# Redesigning a minibinder against a DUF7700 domain

The binder covered a surface of a DUF7700 domain-containing protein from Alphaproteobacteria that combined a long loop, the end of a short strand and an exposed helix. Hydrophobic side chains lay there among charged ones. Every structure here was computed, and every binding outcome was inferred from those models rather than measured.

Target: MPEQPQPQRVQQSMPEEENGWHRIDAGPHLLIMFNPNRQLLGRQPDEIERPSILVAVAGKREQALRFDPFSLGSHYHIRPSQRGRQIPLWVEEGQTPLDVALAFFDKPLRFRGLLAQADEDDVAAQLDDADLVGVARQIRDRYASARHITAA

Starting binder: MSKFERMFEYYTSVYGLSPEEAVAHIFMYFFDLKLDQFKNPFEIYKLARGLEENDEEKLKKLEEVIKNDEELKKQFEEAKRLLKEAKKKKQ

Folding the sequences together gives this model.
């Protein structure tokens, strides 16, 4: 019999480029998806902005990392489908949650350190620093474009 | 109360991290502020996992590689103190 479509969706898998999700060019080893304001199913409308950055190893659908630099309750995950723990993003006065999350990409050794914690040491060793800095730039540009449209 | 300890209470009480998870991630936060001052910062991230793993050999090596940085030594001692206190509360 042919394989059936998966009727239950794993909430911790990588999405398709739809419903606000955009693919970010991260080089050949990673799949990175960004949503400038993620919709949470079943949640009542509120004022909280929920940008999200999802990271998987290329060719895999499981999230190795997720950054949720929400305007309130900002955090990140290491292997959220397996561990489930929210780790706080510590946001200082004068910072935004998104900038704190993107600092992991602006200083690529920080990001490679997180991948090692996600049991992806070999992938972490293969990354190009310029690709990671480029991820941060692309996300900033896309986020700024989304806010400009909304503010106008 | 030190910034490390304020973060520790936030990480454990609000986010429910174990003491070991909390101190490891908080130490890495302080190391991140200085990572470009170290020749092999990736090694330090690997050794700092010893706080989460309770790996004494990694912690001894970490203490050696940070020995000339007074701020990181201070943060490492805070991490060890808070872990010791947390283990006593479990008993």
């Amino acid at each position: 019999m042919p394989e059936q479509p998966q009727p239950q969706r794993v909430q911790q898998s990588m999405p398709e480029e739809e419903n606000g999700w955009h693919r970010i060019d991260a080089g050949p080893h990673l799949l990175i998806m960004f949503n400038p304001n993620r919709q949470l199913l079943g949640r009542q409308p509120d004022e909280i902005e929920r940008p999200s950055i999802l990271v998987a190893v290329a060719g895999k659908r499981e999230q190795a990392l997720r950054f949720d630099p929400f305007s309130l309750g900002s955090h990140y995950h290491i292997r959220p489908s397996q561990r489930g723990r929210q780790i706080p993003l510590w946001v200082e006065e004068g910072q935004t949650p998104l900038d704190v999350a993107l600092a992991f990409f602006d200083k690529p050794l920080r990001f490679r350190g997180l991948l090692a914690q996600a049991d992806e040491d070999d992938v972490a060793a293969q990354l190009d620093d310029a690709d990671l800095v480029g991820v941060a730039r692309q996300i900033r540009d896309r986020y700024a474009s989304a806010r400009h449209i909304t503010a106008a | 109360m030190s910034k490390f300890e304020r973060m520790f209470e936030y990480y454990t009480s609000v986010y429910g991290l174990s003491p070991e998870e909390a101190v490891a991630h908080i130490f890495m936060y302080f190391f991140d502020l200085k990572l470009d001052q170290f020749k092999n910062p990736f090694e330090i991230y690997k050794l700092a996992r010893g706080l989460e793993e309770n790996d004494e050999e990694k912690l001894k090596k970490l203490e050696e590689v940070i020995k000339n940085d007074e701020e990181l030594k201070k943060q490492f001692e805070e991490a060890k103190r808070l872990l010791k206190e947390a283990k006593k509360k479990k008993q």

Below, residues numbered up to 52 belong to the binder, and those from 73 onward to the target. Each candidate was made from the baseline, the best design up to that point, and compared with it.

## 1. Lys3Arg and Tyr15Asn

In the binder's first helix, Lys3 touched the target's Trp90 and formed a salt bridge with Glu92. Tyr15 hydrogen-bonded to the Ser74 backbone and lay against His75, Gln86 and Pro88.

Judged against the baseline, these mutations greatly diminished predicted binding. Arg3 kept only the salt bridge. Asn15 touched Pro88 and bonded to the Gln86 backbone but lost Ser74 and His75. Removing the ring probably left this site underfilled, although Arg3 may have shared the blame.

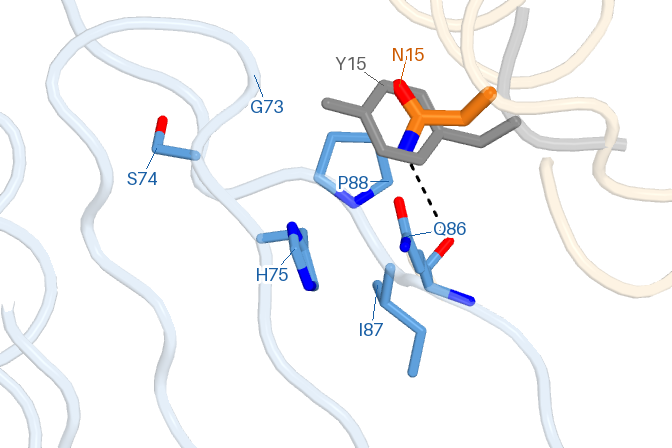
Tyr15Asn near the target's Ser74, His75, Gln86 and Pro88, with the old side chain gray, the new one orange and target residues blue. Here and below, any dashes link polar atoms that lie close in one sampled model; the text goes by what most predictions agree on, which may be fewer bonds.

## 2. Tyr10Phe and Glu21Ala

Tyr10, in the first helix, rested on Pro88 and Trp90. Glu21, in the second, formed a salt bridge with Arg85.

Modelled binding was essentially unaffected, and the baseline stood. Phe10 kept the same partners, while Ala21 only grazed Arg85. Both the hydroxyl and this salt bridge seemed dispensable.

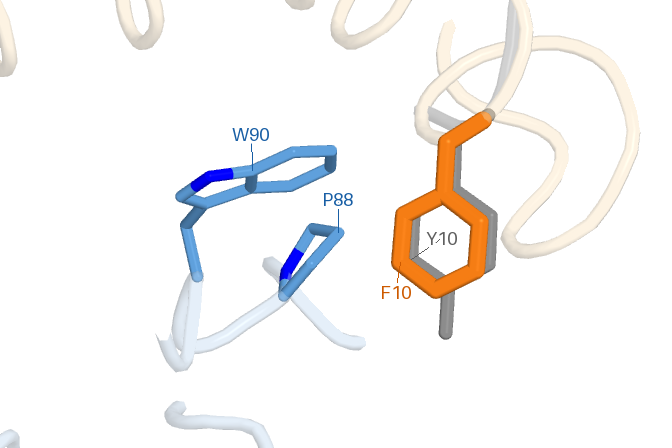
Tyr10Phe beside the target's Pro88 and Trp90.

## 3. Met28Pro and Asp32Arg

In the second helix, Met28 leaned on Gln117, and Asp32 paired with Arg110.

With both mutations made, predicted binding stayed about level, so neither was kept. Pro28 nearly lost Gln117. Arg32 lay against Phe104 and Arg110 and made a backbone hydrogen bond with the latter, perhaps offsetting the missing salt bridge.

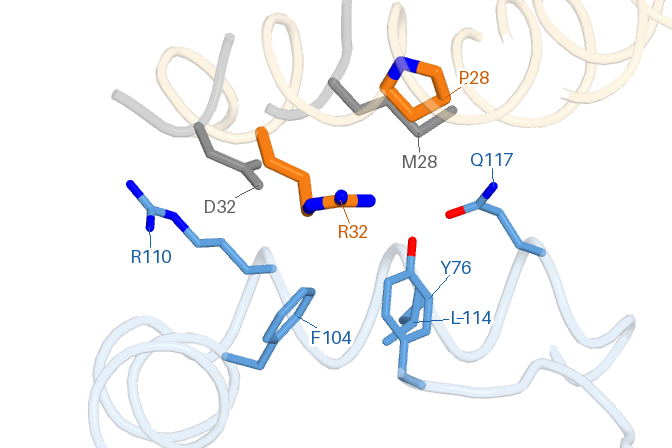
Asp32Arg and Met28Pro near the target's Phe104, Arg110 and Gln117.

## 4. Tyr29Lys and Phe42Lys

Tyr29, in the second helix, touched Trp90 and hydrogen-bonded to Glu92. Phe42, in the third, covered Arg112 and Gly113.

Against the baseline, the pair sharply weakened predicted binding. No reliable binding pose emerged, so new contacts could not be read. Flexible, charged lysines were plausibly poor substitutes for rings, especially near the target's arginines.

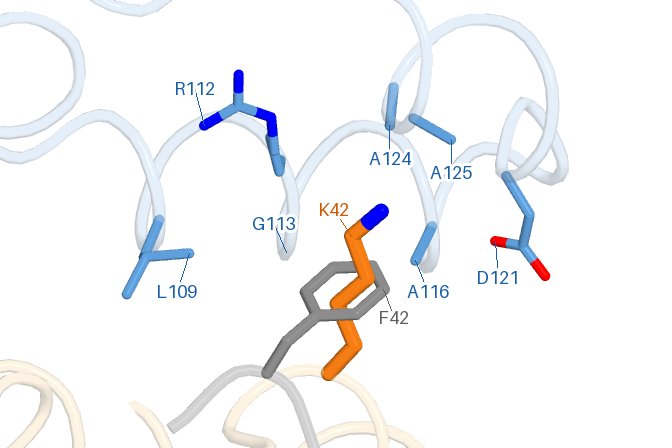
Phe42Lys with the target's Leu109, Arg112, Gly113 and Ala116.

## 5. Tyr15Phe and Leu33Gln

Tyr15 contacted Ser74, His75, Gln86 and Pro88. Leu33, in the second helix, had no consistent partner on the target.

Predicted binding was enhanced, and this candidate became the baseline. Phe15 gave up the Ser74 hydrogen bond, kept the other partners and reached Gly73, while Gln33 stayed clear of the target. The site may have preferred a purely nonpolar ring, though an indirect effect of Gln33 remained possible.

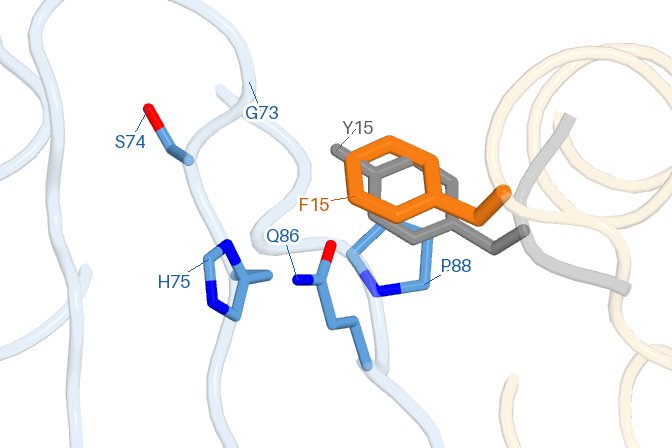
Tyr15Phe among the target's Gly73, Ser74, His75, Gln86 and Pro88.

## 6. Tyr10Asp and Asp32His

Tyr10 bridged Pro88 and Trp90, and Asp32 held its salt bridge to Arg110.

With these changes, expected binding went down. Asp10 lost Pro88, and His32 touched Phe104 and Arg110 without a salt bridge. Since candidate 3 had tolerated losing that bridge, replacing the ring at position 10 with a charge was the likelier cause.

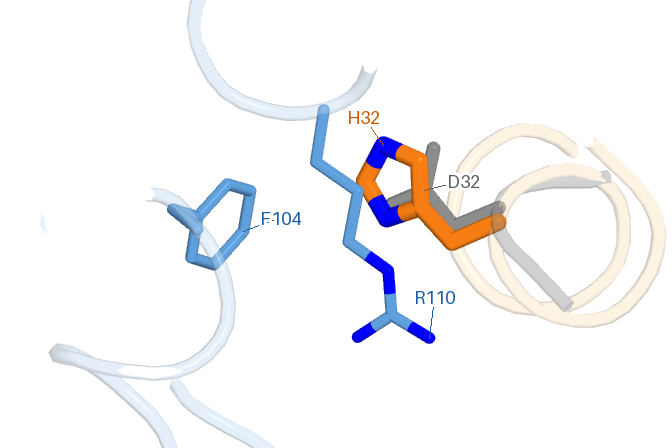
Asp32His beside the target's Phe104 and Arg110.

## 7. Met7Leu and Phe42Trp

Met7, in the first helix, touched Trp90. Phe42 sat on Leu109, Arg112 and Gly113.

Relative to the baseline, predicted binding fell steeply. Leu7 still met Trp90, but Trp42 left Leu109 and Gly113 for Ala124 and Ala125, retaining Arg112. The larger ring probably fitted poorly against the target helix.

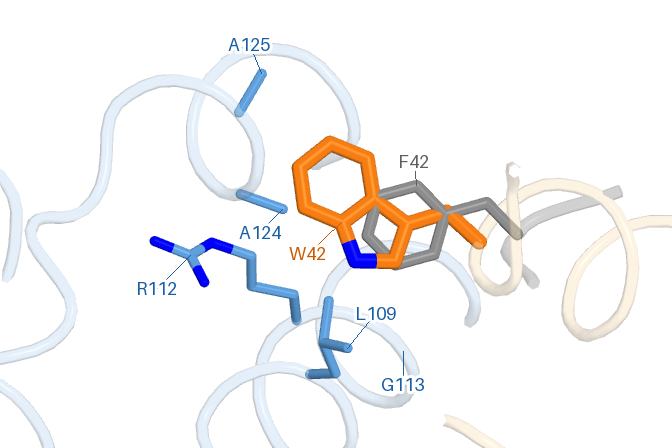
Phe42Trp near the target's Leu109, Arg112, Gly113, Ala124 and Ala125.

## 8. Asp36Leu and Glu52Pro

Asp36, in the second helix, only brushed Leu109. Glu52, in the third, formed a salt bridge with Arg85.

Modelled binding was greatly diminished, and the binder could not be placed with confidence. Proline would remove the charge pair and might distort the helix, but the two mutations' effects could not be separated.

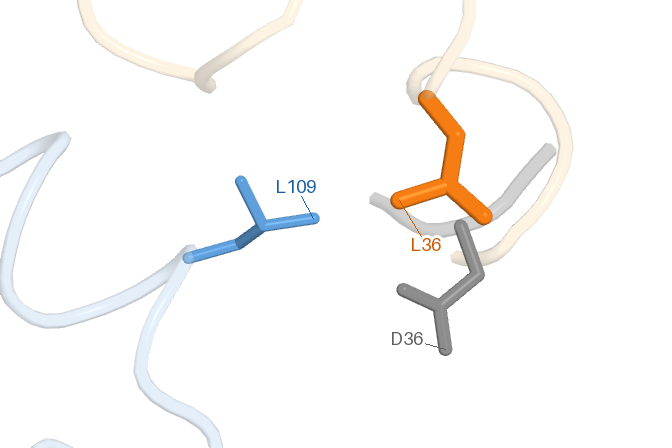
Asp36Leu near the target's Leu109, with the variant superimposed on the earlier design's pose.

## 9. Met28Arg and Tyr45Arg

Met28 lay against Gln117, and Tyr45, in the third helix, against Gly113.

With both arginines in place, predicted binding went up, making this the new baseline. Arg28 still touched Gln117. Arg45 stayed on Gly113 and hydrogen-bonded to its backbone and to Gln117. Elsewhere, Arg49 paired with Asp119, and Asp32 traded its Arg110 salt bridge for a backbone hydrogen bond. Long hydrogen-bond donors apparently suited this end of the target helix.

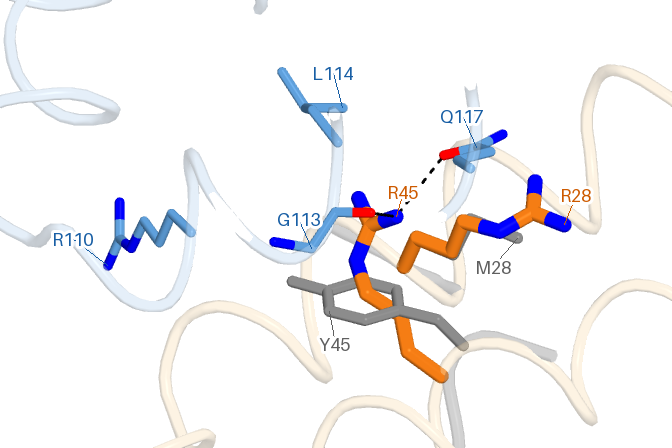
Tyr45Arg and Met28Arg near the target's Arg110, Gly113, Leu114 and Gln117.

## 10. Arg6Lys and Leu35Phe

Arg6, in the first helix, made only slight contact with Trp90. Leu35, in the second, sat against Leu109 and Arg110.

Compared with the baseline, the pair reduced predicted binding. Lys6 remained marginal, and Phe35 touched only Leu109. The Asp32–Arg110 hydrogen bond and Arg49–Asp119 salt bridge disappeared, suggesting that the bulkier ring disturbed the fit.

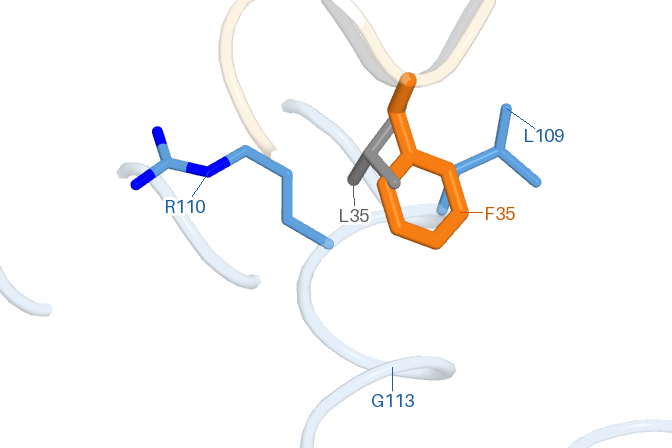
Leu35Phe beside the target's Leu109, Arg110 and Gly113.

## 11. Tyr10Phe and Phe42Gly

Tyr10 rested on Pro88 and Trp90, and Phe42 on Leu109, Arg112 and Gly113.

Here computed binding was diminished. Phe10 preserved its contacts, whereas Gly42 merely skimmed Ala116. Because Tyr10Phe had been tolerated in candidate 2, the vacated space at position 42 probably explained the drop.

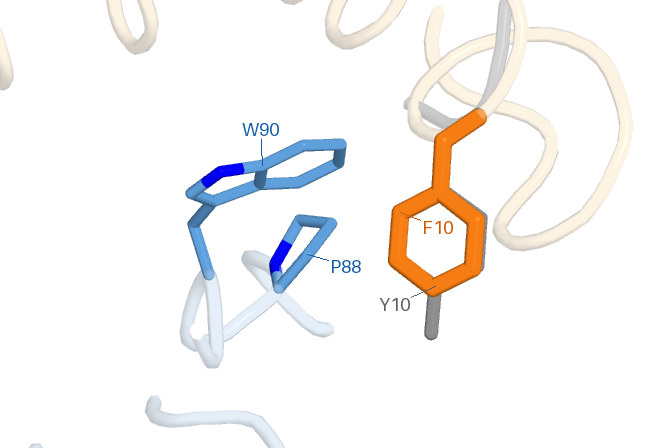
Tyr10Phe against the target's Pro88 and Trp90.

## 12. Leu17Val and Leu35Phe

Leu17, in the loop after the first helix, touched Arg85. Leu35 met Leu109 and Arg110.

When both were replaced, predicted binding went down. Each new residue kept the old partners, and Asp32 swapped its backbone bond to Arg110 for a salt bridge again. These contacts did not explain the decline, but Phe35 had now appeared in two weaker candidates.

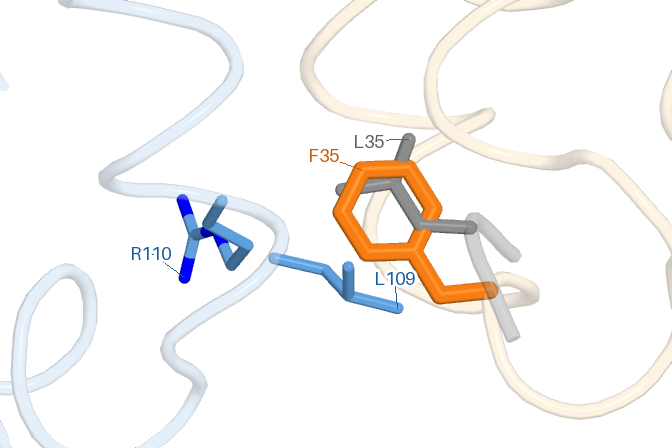
Leu35Phe next to the target's Leu109 and Arg110.

## 13. Leu17Asp and Ser18His

Leu17 leaned on Arg85, while its loop neighbor Ser18 had no lasting target contact.

Set against the baseline, these mutations cut predicted binding severely. Asp17 found no stable partner despite its complementary charge, and His18 instead touched and hydrogen-bonded to Arg85. Phe15 lost His75, so a rearranged loop may have unseated that ring.

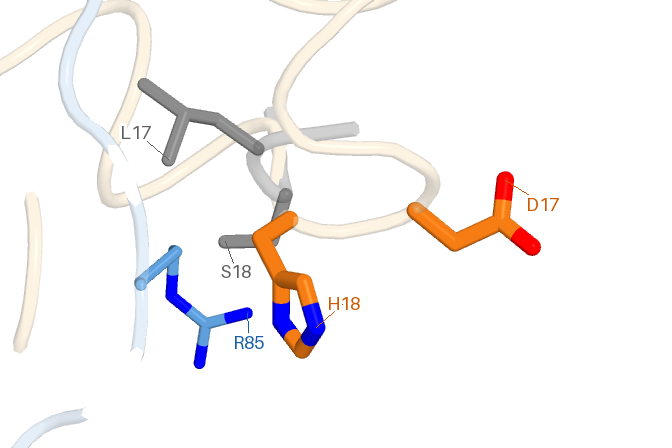
Leu17Asp and Ser18His near the target's Arg85, with the old binder superimposed on the new pose.

## 14. Leu17Asn and Tyr29Phe

Leu17 contacted Arg85. Tyr29 touched Trp90 and hydrogen-bonded to Glu92.

Modelled binding was about unchanged, and the baseline stayed. Asn17 bonded to the Gln86 backbone, perhaps compensating for losing Arg85. Phe29 kept Trp90, suggesting that the ring mattered more than its hydroxyl.

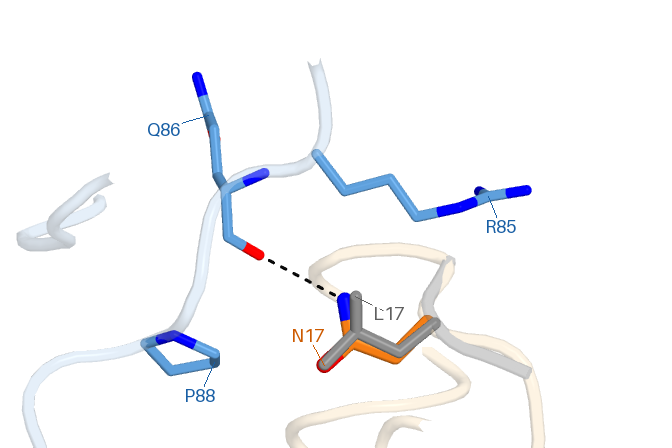
Leu17Asn near the target's Arg85, Gln86 and Pro88.

## 15. His25Asp and Leu35Val

In the second helix, His25 lay against Ile87, and Leu35 against Leu109 and Arg110.

With these substitutions, predicted binding rose, and both were kept. Asp25 retained Ile87 and added a salt bridge to Arg85, although the binder's Arg28 also came near that positive charge. Val35 touched only Leu109. Phe42 gained Ala116, and Lys46 paired with Asp119. The new charge pairs and smaller side chain may both have helped.

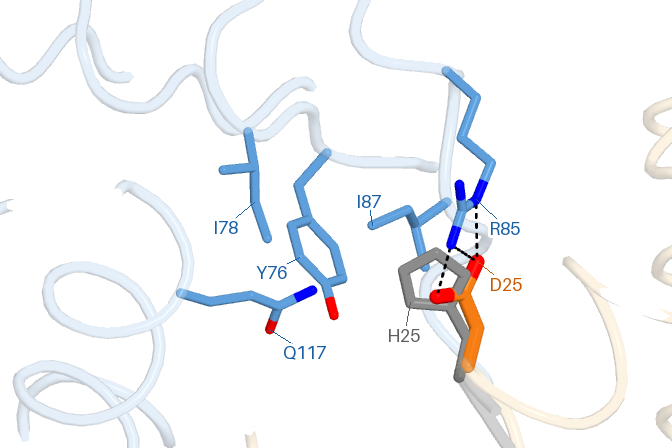
His25Asp among the target's Tyr76, Ile78, Arg85, Ile87 and Gln117.

## What the predictions favored

Candidate 15 was the best overall, with a confidently modelled interface and far better predicted binding than the start. It carried Tyr15Phe, His25Asp, Met28Arg, Leu33Gln, Leu35Val and Tyr45Arg.

Final binder: MSKFERMFEYYTSVFGLSPEEAVADIFRYFFDQKVDQFKNPFEIRKLARGLEENDEEKLKKLEEVIKNDEELKKQFEEAKRLLKEAKKKKQ

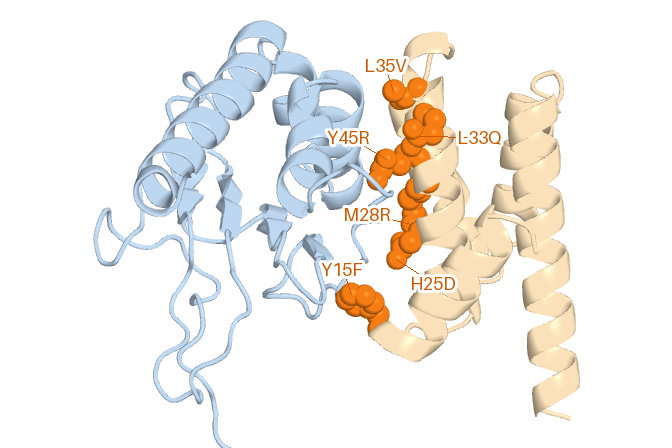
The final complex, with the target pale blue, the binder pale orange and side chains differing from the start as orange spheres.

Because mutations came in pairs, single-position preferences remained inferences. The predictions favored aromatic rings on the target's loop: Phe15 by His75 and Pro88, and tyrosine or phenylalanine at binder positions 10 and 29 by Trp90. On the target helix, they favored Phe42 over Gly113 and a modest aliphatic residue at position 35 against Leu109.

Around these anchors, the best model placed acidic Glu21, Asp25 and Glu52 toward Arg85, though Glu21 had earlier seemed dispensable. Arg28 and Arg45 met Gln117, while Lys46 and Arg49 faced Asp119.

The predictions argued against small polar residues at 10 or 15, lysine at 29, phenylalanine at 35, and lysine, tryptophan or glycine at 42. They also disfavored combining Asp17 with His18, or Leu36 with Pro52.